Mutations at the interface between a nanobody and an RND transporter

An asparagine just beyond a short hydrophobic strand is the most distinctive residue of this site on an RND transporter from Pseudomonadota. All structures and effects on binding described here are computed predictions, not laboratory measurements.

Target sequence: MSHSRRVAIVILLGLVLASCDKKPPEAPPSLPRVERPVLVLNLKPEATLRINIPRAALVERGGIPGVFVLNEAGEARFRLVRPGRTGGTQVEILSGLHGNETLVLGELGAVHDGTPVATK

Starting nanobody: QVQLQESGGGLVQAGGSLRVSCAASGRTLSDYTMAWFRQAPGKEREFLAAMSWNRRTHYGDSVRGRFTISRDYAKNSVDLQLDGLRPEDTAVYYCAANDRGVSATLSEYYEYWGQGTQVTVSS

Here is the predicted structure of the unmutated complex.
């Protein structure tokens, strides 16, 4: 428990810090994770002929109408859809959905393609 | 119309387990999506888990890995196994159903509700 041992430890820590000044390549930046309600479509086959979703799920990005679909990695992906007629709080989707998707709901202004989503 | 009744709530120590059950009457559950929610005093109803009519399951992130939804067709019930319980899990647990083929984390998508069962987790 001598001073020489403490000095050696400090010197070794200094060398270790200097040896670690090279950083590995940075991973691509990830988008901030958000918490959103979701709607899991699991429509019976007869209901897939006319798919209706809440109007709140429909957004526009760059003038393109679409929805955010969660993929297997839990990331929101913008998917182009063709909306049809609206009825109250629902909108018909003429193309772009199969009836087995998980749609992101809630405040979608902060949701982007690739945004990780925790379901709440 | 389907009528839902929860049971199996009670007092349990932290780290313990409990099984809550939702019995249906008036209809079989085969055409329904079933879900569990909970509500603690002063908080909004929180989605926990759902099982679709074709038995696909979905879990809220806060309970994934600790809670398990299952269906007992012989008893016409849907159960939620609660493992690794914490005092923060103290709440009234509600069973809910819809016949629209959607599993939503928002309570407004469910037309049928039970009266709830109290789960209390002591430290």
């Amino acid at each position: 428990m001598s001073h020489s041992r403490r000095v050696a430890i400090v010197i070794l820590l200094g060398l270790v810090l200097a040896s670690c000044d090279k950083k590995p390549p940075e991973a691509p930046p990830s988008l901030p994770r958000v918490e959103r309600p979701v709607l899991v479509l699991n429509l019976k086959p007869e209901a897939t002929l006319r798919i209706n979703i809440p109007r709140a799920a429909l957004v526009e990005r760059g003038g393109i109408p679409g929805v955010f679909v969660l993929n297997e990695a839990g990331e929101a992906r913008f998917r182009l859809v063709r909306p049809g007629r609206t009825g109250g709080t629902q909108v018909e989707i003429l193309s772009g959905l199969h009836g087995n998707e998980t749609l992101v709901l809630g405040e979608l202004g902060a949701v982007h393609d690739g945004t990780p989503v925790a379901t709440k | 119309q389907v009528q839902l009744q929860e049971s199996g709530g009670g007092l349990v120590q932290a780290g313990g387990s409990l099984r809550v059950s939702c019995a249906a009457s008036g209809r079989t559950l085969s055409d329904y999506t079933m879900a569990w929610f909970r509500q603690a005093p002063g908080k909004e109803r929180e989605f926990l888990a759902a099982m679709s009519w074709n038995r696909r399951t979905h879990y809220g992130d806060s309970v994934r890995g600790r809670f398990t939804i299952s269906r007992d067709y012989a008893k016409n019930s849907v159960d939620l196994q609660l493992d690794g319980l914490r005092p923060e899990d103290t709440a009234v647990y509600y069973c809910a159903a819809n016949d629209r083929g959607v599993s939503a984390t928002l309570s407004e998508y469910y037309e049928y509700w039970g009266q709830g069962t109290q789960v209390t987790v002591s430290s």

Residues are numbered sequentially along each chain, not by an antibody scheme. In the starting model, the binder's CDR3 runs alongside the target strand, with Gly101, Ser103 and Thr105 making main-chain hydrogen bonds to target Asn42, Val40 and Val38, respectively. Ser52, Trp53 and Asn54 of CDR2 also hydrogen-bond to Asn42. Each mutant is compared with its parent, the best design up to that point.

His58Ile, in CDR2, comes out ahead in the prediction and becomes the parent. The histidine rests against target Val40, whereas the isoleucine lies against target Thr119. Binder Arg56 now meets Val40 and hydrogen-bonds to the backbone of target Leu41 and Asn100, so the benefit may be partly indirect.

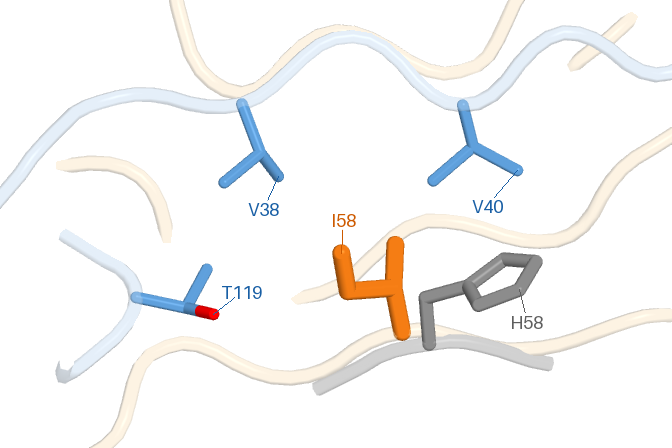
His58Ile near target Val38, Val40 and Thr119, with the old side chain gray, the new one orange and target residues blue. Dashes in these pictures mark polar contacts in a single prediction; the text follows the consensus of the predictions, so the two can differ.

Ser103Met, in CDR3, is predicted to bind about as well as the parent and is not kept. Both residues pair with the backbone of target Val40 and pack against that residue. Elsewhere, binder Arg56 loses its contacts with target Val40 and Leu41, and binder Ile58 leaves target Thr119.

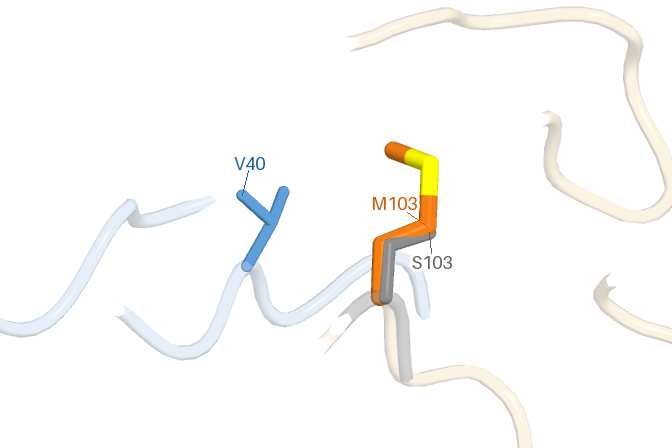
Ser103Met beside target Val40.

Thr105Tyr, in CDR3, is expected to be a far weaker binder. The threonine hydrogen-bonds to the backbone of target Val38 and Lys120 and lies against Lys120. The mutant cannot be placed reliably on the target, so its contacts are unknown, but an aromatic ring may be too large to sit so near the target's main chain.

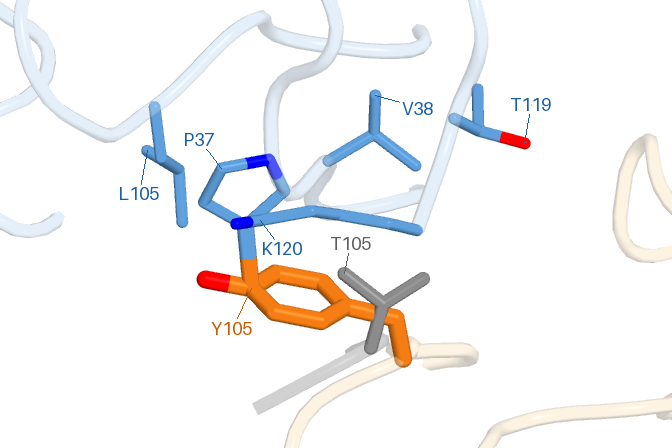
Thr105Tyr with target Pro37, Val38, Leu105, Thr119 and Lys120.

Arg56Lys/Ile58Tyr/Gly101Gln is predicted to bind more tightly and becomes the parent. In CDR2, Tyr58 covers target Val38 and Val40 and hydrogen-bonds to Thr119, which the isoleucine only packed against. In CDR3, Gln101 keeps the glycine's main-chain bond to target Asn42, adds packing against Leu43 and Lys44, and bonds to the Lys44 backbone. Lys56 gives up the arginine's contacts and only grazes Asn42, while framework Asp61 changes how it bonds to Thr119 and loses its salt bridge with target Arg33. The tyrosine and glutamine plausibly outweigh these losses, although no mutation can be credited alone.

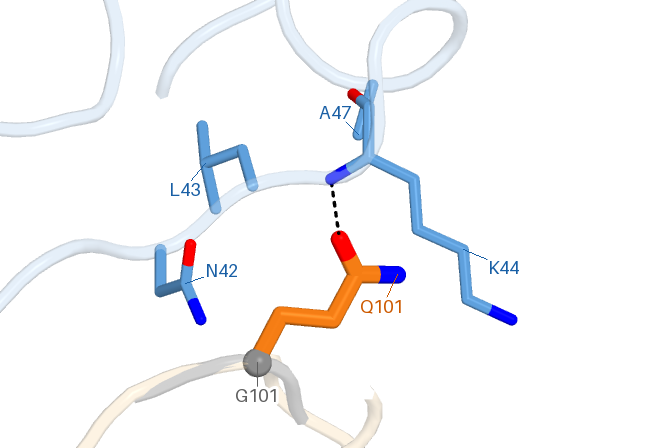
Gly101Gln with target Asn42, Leu43, Lys44 and Ala47.

Lys56Gly/Ala104Pro/Tyr109Leu falls far behind in the prediction. In the parent's CDR3, Ala104 touches target Leu39, and Tyr109 covers a hydrophobic patch of target Leu39, Pro54 and Leu105. No dependable model of the mutant complex emerges. Proline could distort the paired strand, leucine could cover the patch less well, and glycine could loosen CDR2, but these possibilities cannot be separated.

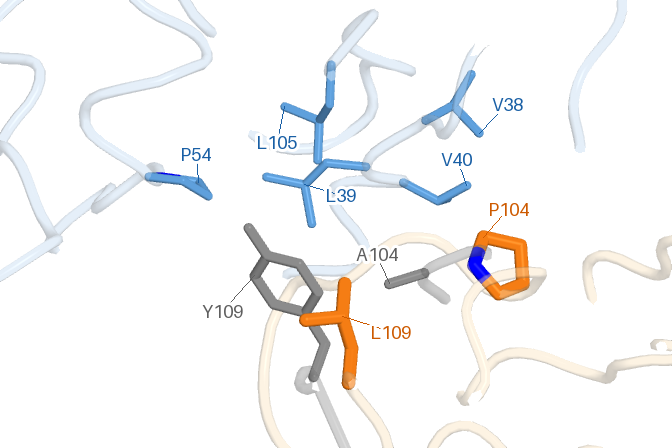
Tyr109Leu and Ala104Pro with target Val38, Leu39, Val40, Pro54 and Leu105.

Ser52Lys/Lys56Phe/Val102Thr is predicted to bind much more weakly, and its position on the target is uncertain. In the parent, Ser52 hydrogen-bonds to target Asn42, Lys56 skims the same residue, and Val102 lies against target Leu39. A long lysine at position 52 may crowd the asparagine, and threonine would bring a hydroxyl to a nonpolar contact, though neither effect is isolated here.

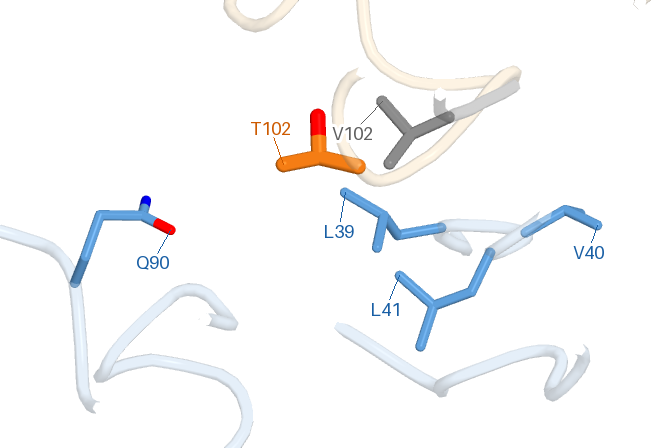
Val102Thr, laid onto the parent's pose, with target Leu39, Val40, Leu41 and Gln90.

Ser103Met, made in the current parent, comes out ahead in the prediction and is carried forward. Methionine preserves the serine's backbone pairing and packing with target Val40, and the binder's neighboring Val102 now reaches target Leu41. A longer nonpolar side chain may help CDR3 settle on the hydrophobic strand. Because the same mutation is neutral in the earlier parent, its value appears to depend on the surrounding residues.

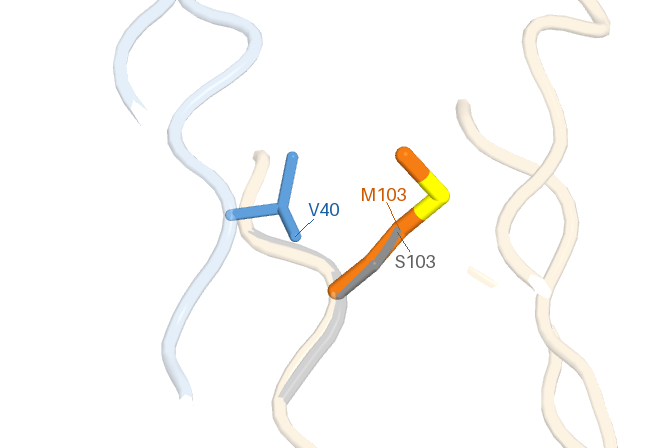
Ser103Met next to target Val40.

Asn54Thr/Val102Tyr/Thr105Glu is expected to be a much weaker binder. Thr54 retains the hydrogen bond to target Asn42, and Tyr102 adds target Pro54 and Gln90 to the valine's contacts. Glu105 still bonds to the backbone of target Val38 and Lys120 and packs against both, as well as Pro37. However, binder Tyr58 loses its bond to target Thr119, and binder Tyr109 leaves target Leu39. These contacts do not readily explain so large a decline.

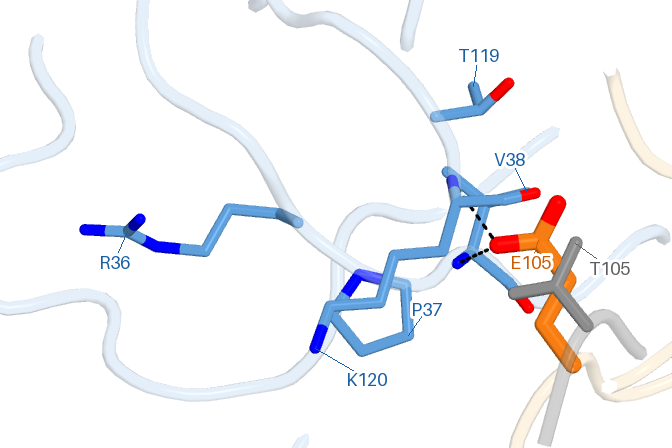
Thr105Glu with target Arg36, Pro37, Val38, Thr119 and Lys120.

With Ser52Arg, in CDR2, the nanobody is predicted to bind far more weakly. The serine both touches and hydrogen-bonds to target Asn42, whereas the arginine mutant yields no trustworthy arrangement of the complex. This suggests that there is little room beside the asparagine for a long, charged side chain, in keeping with the earlier mutant containing Lys52.

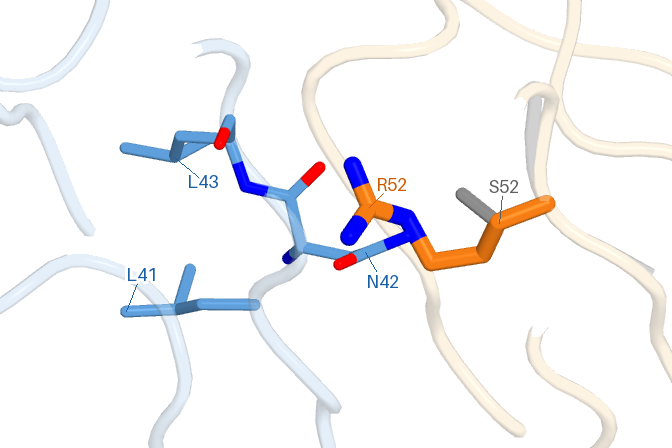
Ser52Arg, laid onto the parent's pose, with target Leu41, Asn42 and Leu43.

Met103Trp comes out level in the prediction, so methionine stays. Tryptophan keeps the contacts with target Val40 and adds a hydrogen bond to Asn42, while binder Asp31 and Asp61 form salt bridges with target Lys44 and Arg33. Binder Ser52 no longer packs against Asn42, Asn54 loses its bond to it, and Tyr58 leaves target Val38. The gains and losses may cancel.

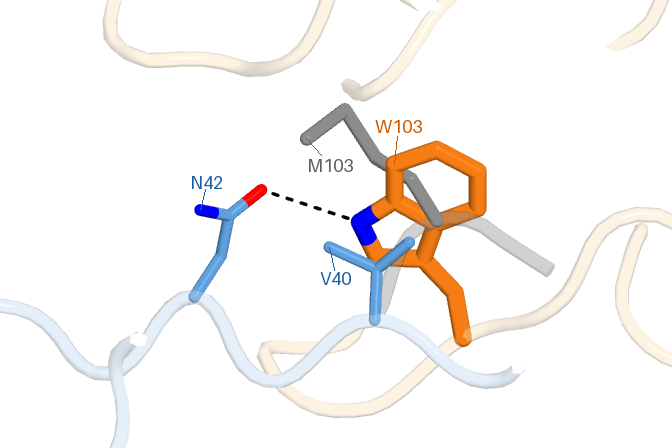
Met103Trp with target Val40 and Asn42.

Ser52Phe is expected to be a weaker binder. The ring lies against target Val40 and Asn42 but cannot replace the serine's hydrogen bond. Binder Tyr58 and Val102 also lose contact with target Val38 and Leu41, respectively. Bulk at position 52 therefore seems unfavorable even without a charge.

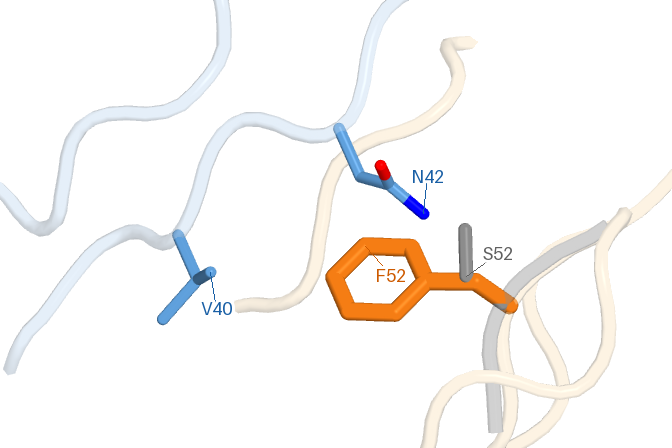
Ser52Phe with target Val40 and Asn42.

Lys56Thr leaves predicted binding essentially unchanged and is not adopted. The CDR2 lysine only brushes target Asn42 and Asn100, and the threonine has a similarly marginal contact with Asn42, so there is probably little to lose by shortening it.

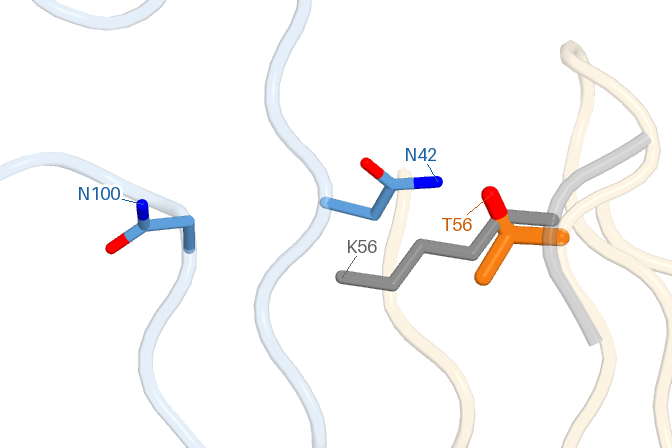
Lys56Thr with target Asn42 and Asn100.

Lys56Glu is predicted to bind about as tightly as the parent, which is retained. Glutamate likewise just reaches target Asn42. Tolerance of a reversed charge suggests that this position lies at the edge of the interface in this parent.

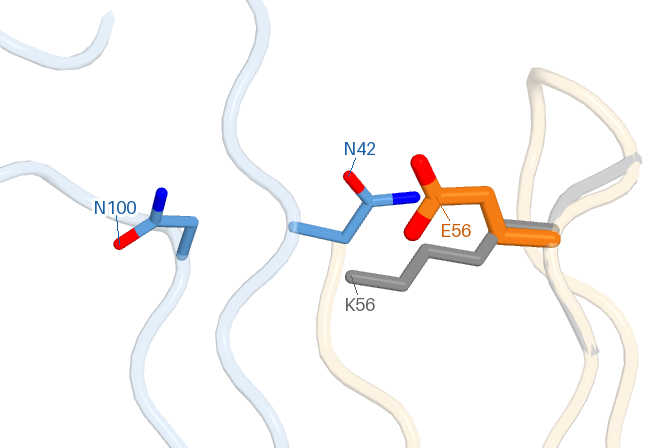
Lys56Glu with target Asn42 and Asn100.

Trp53Tyr/Thr105Leu/Tyr109Phe comes out far behind in the prediction. Tyr53 keeps the tryptophan's contacts with target Asn42 and Lys44, and Phe109 covers the same hydrophobic patch as before. Binder Leu105 keeps the main-chain pairing and packs against target Val38, Thr119 and Lys120, but lacks the threonine's side-chain hydrogen bonds to the target backbone. A poor fit of larger residues at position 105 would agree with the tyrosine and glutamate mutants, although the other mutations may contribute.

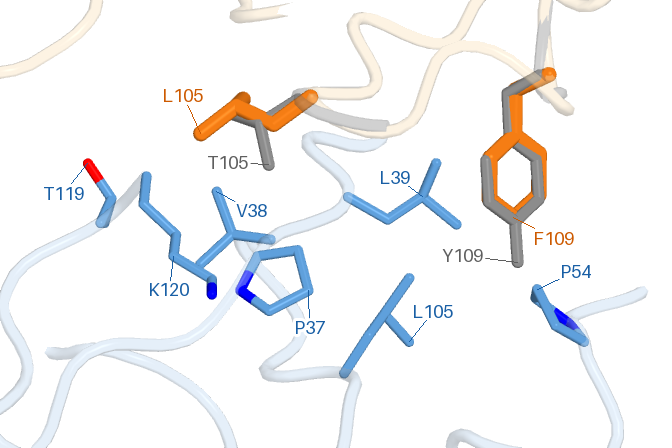
Thr105Leu and Tyr109Phe with target Pro37, Val38, Leu39, Pro54, Leu105, Thr119 and Lys120.

Trp53Ser, in CDR2, is predicted to bind much more weakly. The tryptophan hydrogen-bonds to the backbone of target Asn42 and lies along Lys44. Serine makes no persistent contact, and binder Ser52 also stops packing against Asn42. A large ring bearing a hydrogen-bond donor probably spans a gap that serine cannot.

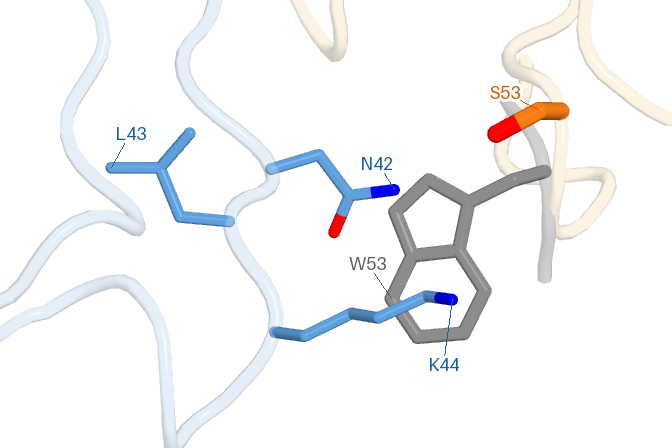
Trp53Ser with target Asn42, Leu43 and Lys44.

The best design overall is Arg56Lys/His58Tyr/Gly101Gln/Ser103Met, which is expected to be a far stronger binder than the starting nanobody and has a confidently modelled interface.

Final sequence: QVQLQESGGGLVQAGGSLRVSCAASGRTLSDYTMAWFRQAPGKEREFLAAMSWNRKTYYGDSVRGRFTISRDYAKNSVDLQLDGLRPEDTAVYYCAANDRQVMATLSEYYEYWGQGTQVTVSS

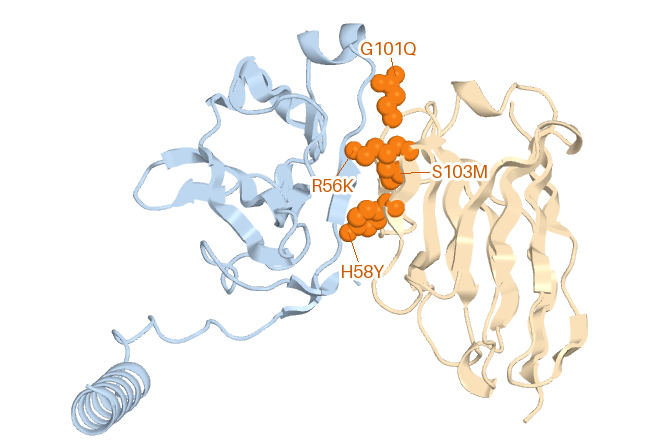
The final complex, with the target pale blue, the binder pale orange and side chains that differ from the start as orange spheres.

For this target, the predictions favor a CDR3 that pairs its backbone with target Val38, Val40 and Asn42, keeps a small threonine at position 105, and covers the nonpolar surface with Val102, Met103, Leu106 and Tyr109. Around target Asn42, they favor a small hydrogen-bonding residue at binder position 52 and a large aromatic at 53, with Asn54 alongside. Binder Tyr58 and Gln101 combine packing with hydrogen bonding, although their support comes from a combined mutant. Binder position 56 accepts lysine, threonine or glutamate, and 103 also accepts tryptophan. The predictions disfavor bulk at 52, a small residue at 53 and probably any large replacement for Thr105, and they do not consistently reward added contacts.